User: Which surface of the target does this antibody Fv cover? The target is a PAZ domain-containing protein from Triticinae, possibly just one domain of it.

Target: MGLSLNIDMSSTAFIEALPVIDFVAQILGKDVMSRPLSDANRIKIKKALRGVKVEVTHRENVRRKYRISGVTAQPTHELIFPIDDQMNMKSVVEYFKEMYGFTIQQSHLPCLMVGNQKKANYLPMEPARLLRVRDTQRG

Starting design: VH: EVQLQQSGAELVRPGASVKLSCTASGFTFTNYLSHWVKQRPEQGLEWIGRILASQDLIRYAPKFQDKATITADTSSNTAYLQLSSLTSEDTAVYYCTRGNRIRPNVMDYWGQGTTLTVSS VL: DIQMTQTTSSLSASLGDRVTISCRASQDIGDKLNWYQQKPDGTVKLLIYYATNLQSGVPSRFSGSGSGTDYSLTISNLEQEDIATYFCQQSKNSPFTFGGGTKVEIK

The predicted pose of the binder on its target:
């Protein structure tokens, strides 16, 4: 009977979604997370997060996935960017509140950088979840 | 403390150009928008344009597109407004302002103003 | 361009009066309405941002109200230091435009 083999195969493969905030807190410690990060700590989390896949939770009914290319030097509350080709400017904090109804609570933390350098896409850590595959050696 | 220190009053002739300056202190100049605002006597306030110095992102109000040039020098924390082909209509007080960190088009600090007089 | 109109160019009031200054936008600006105070010496300060929010350090006698196209600034208890010209500004769309100003004088 082939039914038992199907159950075994499906039950052993899953992706664990760990909040990026919790991952960074494991690396740096909770006390460090309550304050602006030093350059040394920022570099430490940049190395740990570079190339890691994340999914976002801030969009209604959309679970878009990204690959982290870095973290910003500035805290999230200092980031301002053009939202369109006419160079209309918004802060990341205001953009997430207005576009997604998402209030960033820990805006002193850096943003994740996703996408290529020609299009700076900022993703706050709070709505991001790590995509953990059981075999991380494949990269 | 946050300060925006503007250059001194200017008296210039029609047809000339002038470059006004605004030196910032007490905040990370390159991460804030710098706006320029014109005030003529009895005529209120007009937004000229703004710059985000860290990325050299500049925008002008359409009426100032051919009159004004906004630049910045990140090494000296200074924003500049250059006005060309001056006429009597350019006689005004010019303010530099800082955009708020979260609401960048809200001007939360203002310089003292620079008086420009265009006279023959 | 969004036009901002302050129909009252000047007003006189007594110390302790409640003063209301009106501002009208030519289209809906989604509460992106800011109020500035310009003292006689030319000093300009932000009072209210986004229609109702009091800027840090501004006395609580100042308040803002309104939505859509119609906005007001209220001074609940006029003081001598409130002699100034008050400007509204929309920050919804570039170019960011100002009202013509309302000068407040003491009787």
């Amino acid at each position: 009977m082939g039914l038992s083999l199907n159950i075994d195969m499906s039950s052993t493969a899953f992706i664990e979604a760990l909040p990026v905030i919790d991952f960074v807190a494991q690396i740096l410690g909770k006390d460090v997370m309550s304050r602006p990060l030093s350059d040394a700590n920022r570099i430490k989390i940049k190395k740990a997060l570079r190339g890691v896949k994340v999914e976002v939770t801030h969009r209604e009914n959309v679970r878009r996935k990204y690959r982290i290319s870095g973290v910003t030097a500035q805290p999230t509350h200092e980031l301002i960017f053009p939202i369109d080709d006419q160079m209309n400017m918004k802060s990341v904090v205001e953009y997430f509140k207005e576009m997604y109804g998402f209030t960033i609570q820990q805006s002193h933390l850096p943003c994740l950088m996703v996408g290529n350098q020609k299009k700076a896409n900022y993703l706050p850590m709070e709505p991001a979840r790590l995509l953990r595959v059981r075999d991380t050696q494949r990269g | 403390e946050v300060q925006l220190q503007q250059s001194g009053a200017e008296l210039v002739r029609p047809g000339a150009s002038v470059k006004l300056s605004c030196t910032a202190s007490g905040f990370t100049f390159t991460n804030y928008l710098s706006h320029w605002v014109k005030q003529r006597p009895e005529q209120g306030l007009e937004w000229i344009g703004r710059i985000l110095a860290s990325q050299d992102l500049i925008r002008y109000a359409p009426k100032f597109q051919d009159k004004a040039t906004i630049t910045a020098d990140t090494s000296s924390n200074t924003a500049y407004l250059q006005l060309s082909s001056l006429t009597s209509e350019d006689t005004a007080v010019y303010y530099c302002t800082r955009g708020n960190r979260i609401r960048p088009n809200v001007m939360d600090y203002w310089g003292q103003g620079t008086t420009l007089t265009v006279s023959s | 361009d969004i036009q901002m109109t302050q129909t009252t160019s000047s007003l006189s009031a007594s110390l302790g009066d409640r003063v209301t200054i009106s501002c009208r936008a030519s289209q809906d600006i989604g509460d992106k309405l800011n109020w500035y105070q310009q003292k006689p010496d030319g000093t300009v300060k932000l009072l209210i941002y986004y229609a109702t929010n009091l800027q840090s350090g501004v006395p609580s006698r100042f308040s803002g109200s309104g939505s859509g196209t119609d906005y007001s600034l209220t001074i609940s208890n006029l003081e001598q230091e409130d002699i100034a010209t008050y400007f509204c500004q929309q920050s919804k769309n570039s170019p960011f435009t100002f009202g013509g100003g309302t000068k407040v004088e003491i009787k």

Reply: It covers a patch of helix, strand and loop. Numbering is sequential along each chain; antibody residues carry HC or LC, and unprefixed residues are the target's. The HC meets helical His77, Glu78 and Val93, strand residues including Ile80, Pro82 and Met89, and the loop at Gln86 and Met87. The LC reaches helical Glu94 and Glu98. Every structure and outcome here is a prediction, and none rests on a binding measurement.

User: What does LC K32Y do?

Reply: It brings a large predicted loss. LC Lys32, in CDR-L1, forms a salt bridge with Glu98, which neutral tyrosine cannot replace. That probably matters, though the variant has no reliable pose to inspect.

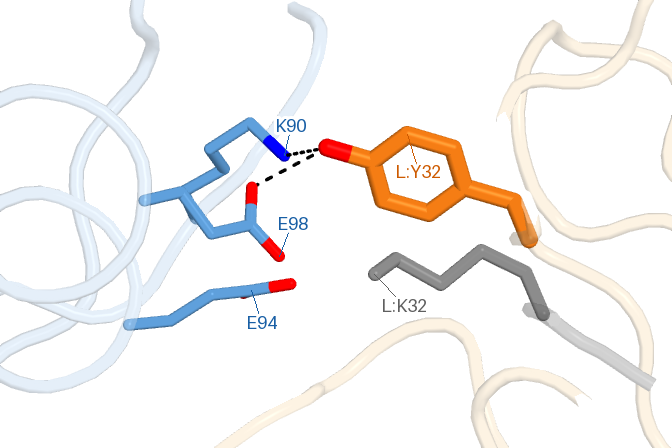
LC K32Y near the target's Lys90, Glu94 and Glu98, with the old side chain gray, the new one orange and target residues blue. Here and below, any dashes link polar atoms that lie close in one sampled model; the text follows the consensus of the predictions, so the two can differ.

User: How about HC R101K, in CDR-H3?

Reply: Predicted binding is about the same. Arginine lies against His77 and Glu78 and forms a salt bridge with the latter, while lysine keeps only the His77 contact. The salt bridge seems dispensable in this setting.

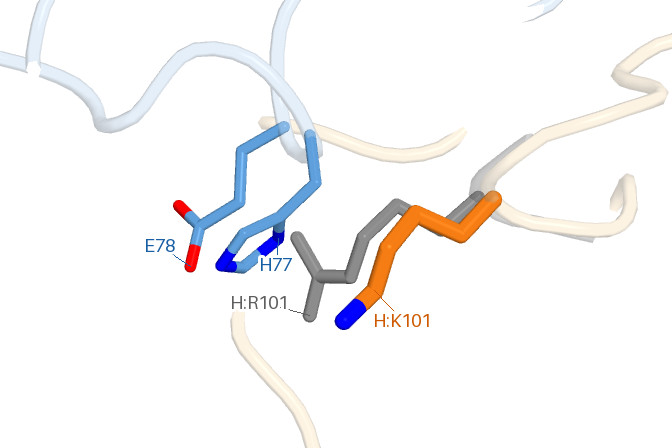
HC R101K beside the target's His77 and Glu78.

User: And HC R59I, in CDR-H2?

Reply: The modelled interaction gets much weaker. HC Arg59 rests on Gln86 and hydrogen-bonds to its backbone. The variant cannot be placed with confidence, but isoleucine's short, nonpolar side chain plausibly fails because it cannot donate that bond.

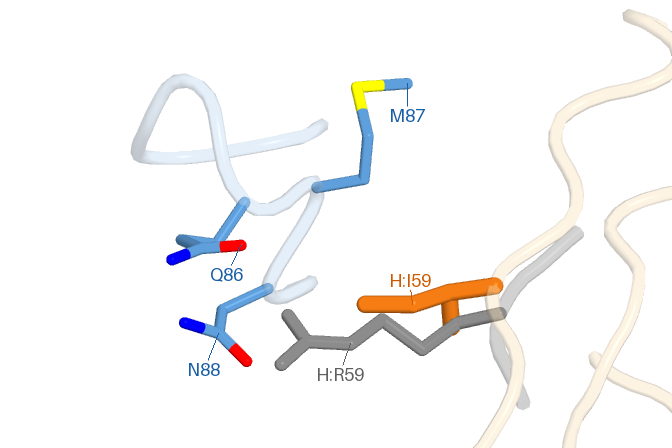
HC R59I with the target's Gln86, Met87 and Asn88.

User: What happens with HC P104V, in CDR-H3?

Reply: This is a predicted gain, and the variant becomes the current lead. Proline touches Ile80 and Lys90, whereas valine sits against Ile80 and Met89, a hydrophobic pairing that may suit it better.

Neighbours adjust too. HC Leu52 meets Ile80, HC Gln55 hydrogen-bonds to the Ile80 backbone, and HC Arg101 bonds to the Glu78 backbone, while HC Leu33 leaves Met89. Some of the benefit may come from this resettling.

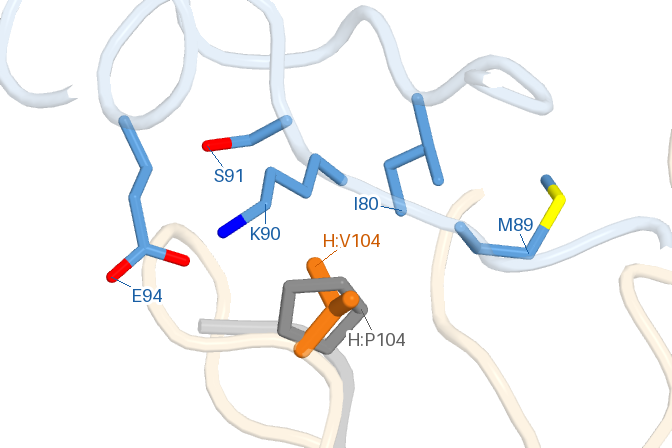
HC P104V among the target's Ile80, Met89, Lys90, Ser91 and Glu94.

User: With that valine in place, what does HC N31S do?

Reply: The predicted effect is neutral, so the edit is not kept. At this CDR-H1 position, serine hydrogen-bonds to Glu78 just as asparagine does. The bond from HC Gln55 to Ile80 disappears without apparent cost.

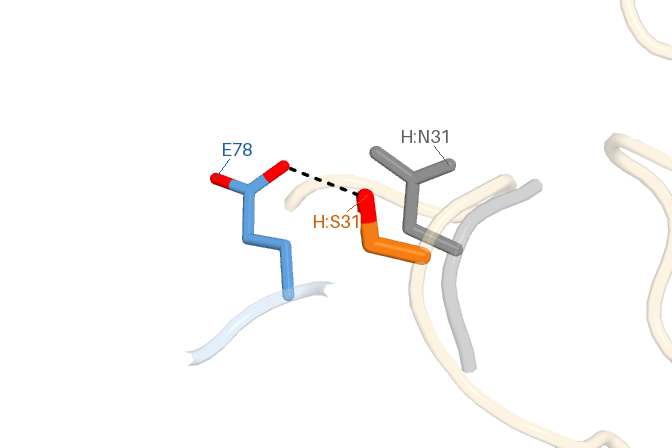
HC N31S next to the target's Glu78.

User: What about HC L52G, in CDR-H2?

Reply: Predicted binding is far weaker. Leucine covers Ile80, and glycine has no side chain to do so. Lost hydrophobic contact and a floppier loop are both possible causes, since no trustworthy pose emerges.

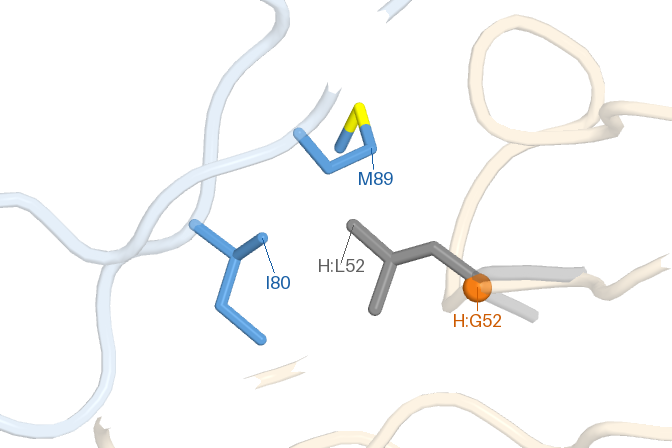
HC L52G, overlaid on the earlier design's pose, with the target's Ile80 and Met89.

User: How does HC D108N fare?

Reply: The modelled interaction is essentially unchanged. Neither residue at this CDR-H3 position keeps steady contact with the target. HC Leu33 picks up Met89 and HC Ile102 picks up His77, but the current lead stays.

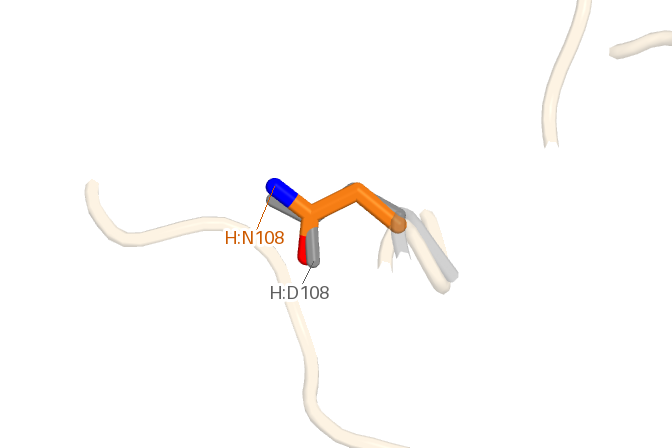
HC D108N, with no target residue near enough to be drawn.

User: What if position 104 takes the edit HC V104S?

Reply: The result is a large predicted loss. Valine lies against Ile80 and Met89, and small, polar serine would presumably cover those greasy side chains poorly. The variant's own placement is too uncertain to confirm this.

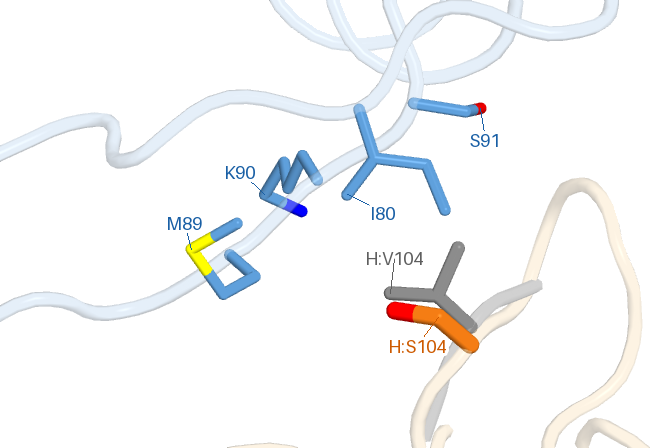
HC V104S, overlaid on the earlier design's pose, with the target's Ile80, Met89, Lys90 and Ser91.

User: And HC L57W, in CDR-H2?

Reply: Predicted binding holds about level, and leucine stays. In the current lead it contacts Met87 and Met89; tryptophan keeps both and adds Pro82. Meanwhile HC Gln55 loses its bond to Ile80 and HC Arg101 leaves His77. The site appears to accept a larger hydrophobic group without rewarding it.

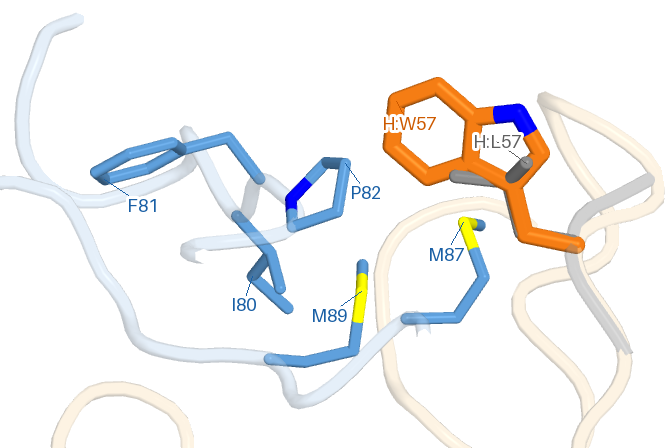
HC L57W with the target's Ile80, Phe81, Pro82, Met87 and Met89.

User: What do HC N31S and HC R103Y do together?

Reply: Their predicted effect is positive, and both enter the current lead. In CDR-H3, HC Arg103 only grazes Glu94, whereas tyrosine settles against it. HC Ser31 only brushes Glu78 and Ile80, giving up asparagine's hydrogen bond to Glu78.

Elsewhere, HC Asn105 bonds to the Met89 backbone and LC Lys32 comes near the like-charged Lys90, while HC Gln55 releases Ile80 and HC Arg101 leaves His77. Since HC N31S is neutral alone, the tyrosine's broad ring is the likelier source of the gain, though that edit is not tested by itself.

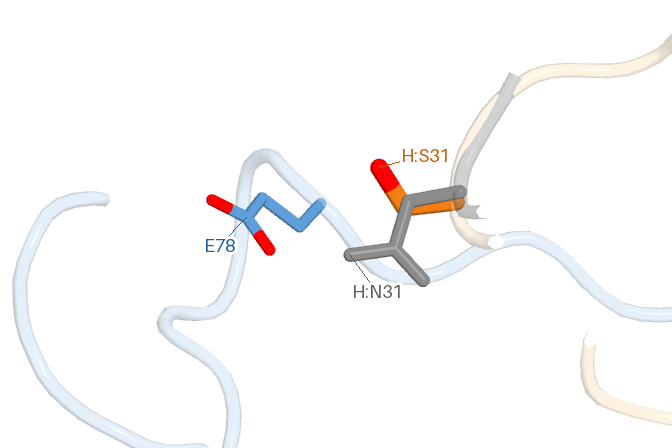
HC N31S, one edit of the pair, beside the target's Glu78.

User: How about HC I102N with HC D108T, both in CDR-H3?

Reply: The modelled interaction becomes much weaker. HC Ile102 bonds to Ser91 through its own backbone and contacts Val93 and Glu94. Asparagine retains the bond and Val93 but loses Glu94. Position 108 still has no steady target contact. HC Ser31 gains a bond to Glu78, and HC Arg101 trades its Glu78 backbone bond for contact with His77.

A polar amide beside hydrophobic Val93 is a reasonable suspect, but threonine could also disturb the loop, and the pair does not separate these effects.

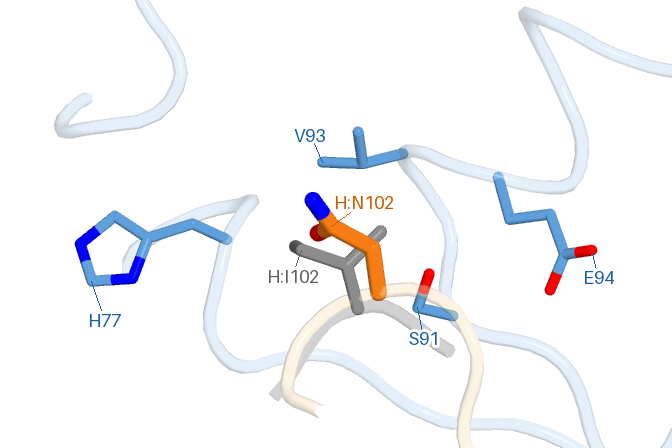
HC I102N, one edit of the pair, with the target's His77, Ser91, Val93 and Glu94.

User: What comes of HC S31N plus LC D31N?

Reply: There is no real predicted gain or loss, and neither is kept. HC Asn31 skims Glu78 and Ile80 as serine does, and LC position 31, in CDR-L1, has no lasting target contact either way. HC Leu57 gains Pro82, while HC Asn105 loses its bond to Met89.

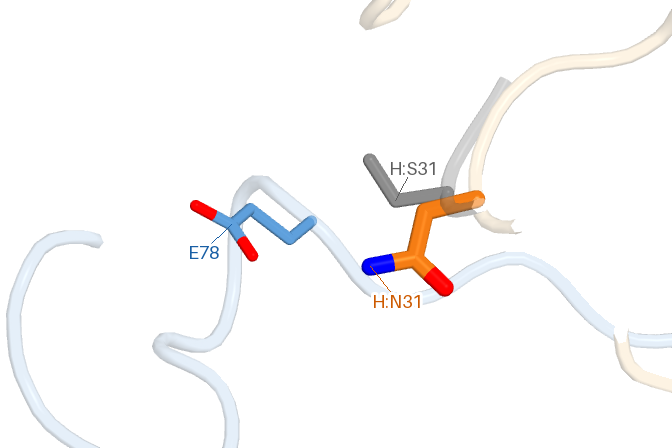
HC S31N, one edit of the pair, near the target's Glu78.

User: And HC S31D?

Reply: The predicted effect is strongly negative. Where serine makes only glancing contact, aspartate puts a negative charge close to Glu78. Repulsion would explain why this position tolerates neutral serine or asparagine but not aspartate. The bonds from HC Arg101 and HC Asn105 to the target backbone also vanish, although HC Arg59 gains one to Asn88.

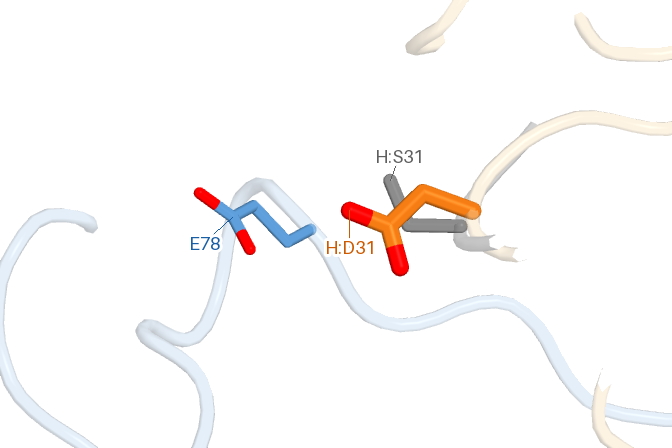
HC S31D beside the target's Glu78.

User: What does HC R101K do in the current lead?

Reply: Here predicted binding is weaker. Arginine lies against Glu78 and bonds to its backbone; lysine instead touches and hydrogen-bonds to His77. HC Arg59 gains a bond to Asn88, and HC Asn105 loses its bond to Met89.

The same edit is neutral in the starting design, where arginine lacks that backbone bond. Its value may therefore depend on the surrounding loop letting it reach the Glu78 backbone.

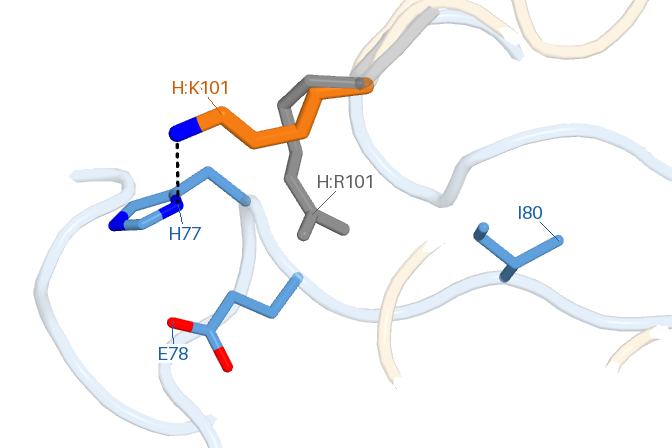
HC R101K with the target's His77, Glu78 and Ile80.

User: What about HC R59K?

Reply: The modelled interaction gets stronger, and this variant becomes the current lead. Lysine preserves the hydrogen bond to the Gln86 backbone but drops arginine's packing against that residue. HC Leu57 gains Pro82, and HC Asn105 lets go of Met89.

Taken with the isoleucine result, this suggests the position needs a long hydrogen-bond donor. The contacts do not clearly explain lysine's advantage over arginine.

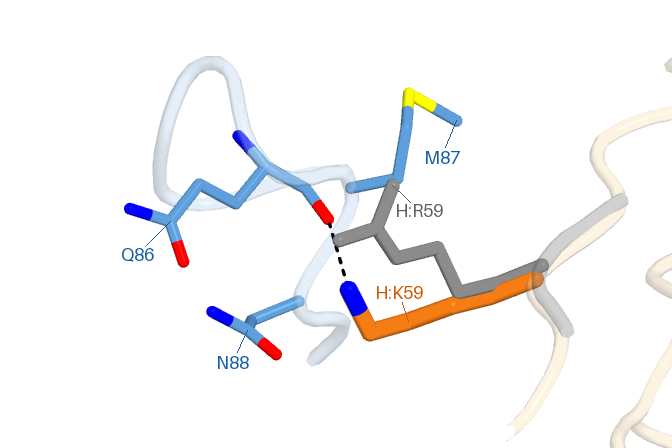
HC R59K with the target's Gln86, Met87 and Asn88.

User: And HC S31P combined with HC V104I?

Reply: The pair gives a predicted loss and is not kept. Proline presses on Glu78, which serine only brushes, and isoleucine adds Lys90 to valine's contacts with Ile80 and Met89. HC Leu33 gains Ile80, but HC Leu52 loses Met89, HC Leu57 loses Pro82, and HC Arg101 loses its Glu78 backbone bond. Either proline's rigidity or isoleucine's extra bulk might displace these neighbours.

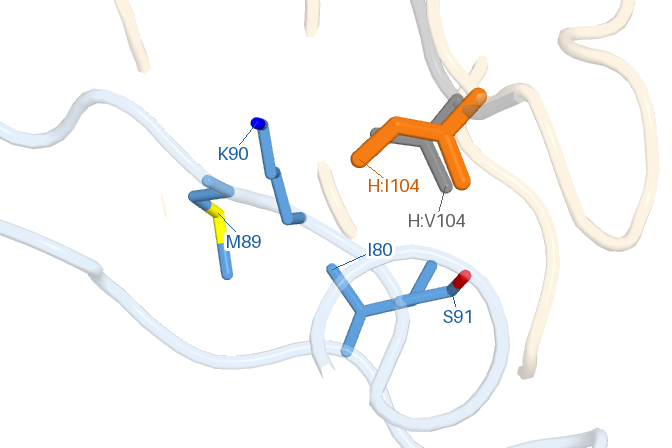
HC V104I, one edit of the pair, with the target's Ile80, Met89, Lys90 and Ser91.

User: Which design comes out best overall?

Reply: The one carrying HC N31S, R59K, R103Y and P104V. Its predicted binding is far stronger than the starting design's, and its interface is modelled with confidence.

Final design: VH: EVQLQQSGAELVRPGASVKLSCTASGFTFTSYLSHWVKQRPEQGLEWIGRILASQDLIKYAPKFQDKATITADTSSNTAYLQLSSLTSEDTAVYYCTRGNRIYVNVMDYWGQGTTLTVSS VL: DIQMTQTTSSLSASLGDRVTISCRASQDIGDKLNWYQQKPDGTVKLLIYYATNLQSGVPSRFSGSGSGTDYSLTISNLEQEDIATYFCQQSKNSPFTFGGGTKVEIK

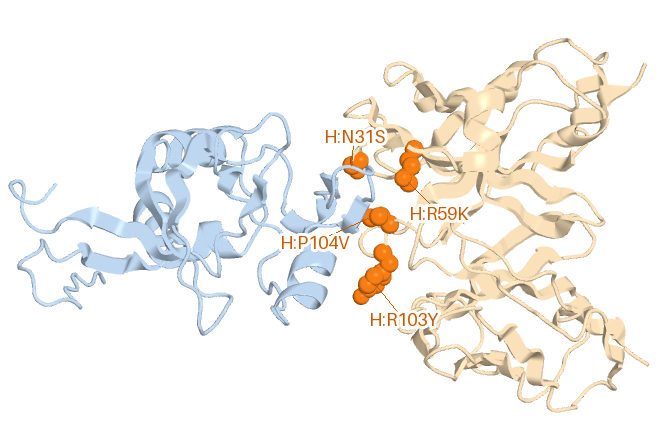
The whole final complex, with the target pale blue, the binder pale orange and side chains that differ from the start as orange spheres.

User: So what does this target want from a binder?

Reply: The predictions favor hydrophobic cover over Ile80 and Met89, from HC Leu52 and HC Val104, extended toward Pro82 and Met87 by leucine or tryptophan at HC 57. They also favor long, positive donors that reach the target backbone: HC Lys59 to Gln86 and HC Arg101 to Glu78. HC Arg50 does the same at Met87, though no variant tests it.

Along the helix from Val93 to Glu98, the preferred arrangement has HC Ile102 on Val93 with its backbone bonded to Ser91, HC Tyr103 and LC Tyr50 on Glu94, and LC Lys32 paired with Glu98. Of these, only the lysine is tested alone.

HC 31 does best with a small, neutral polar residue. The predictions argue against negative charge there beside Glu78, against glycine at HC 52 or serine at HC 104, and against trading the lysines at HC 59 and LC 32 for bulky uncharged side chains.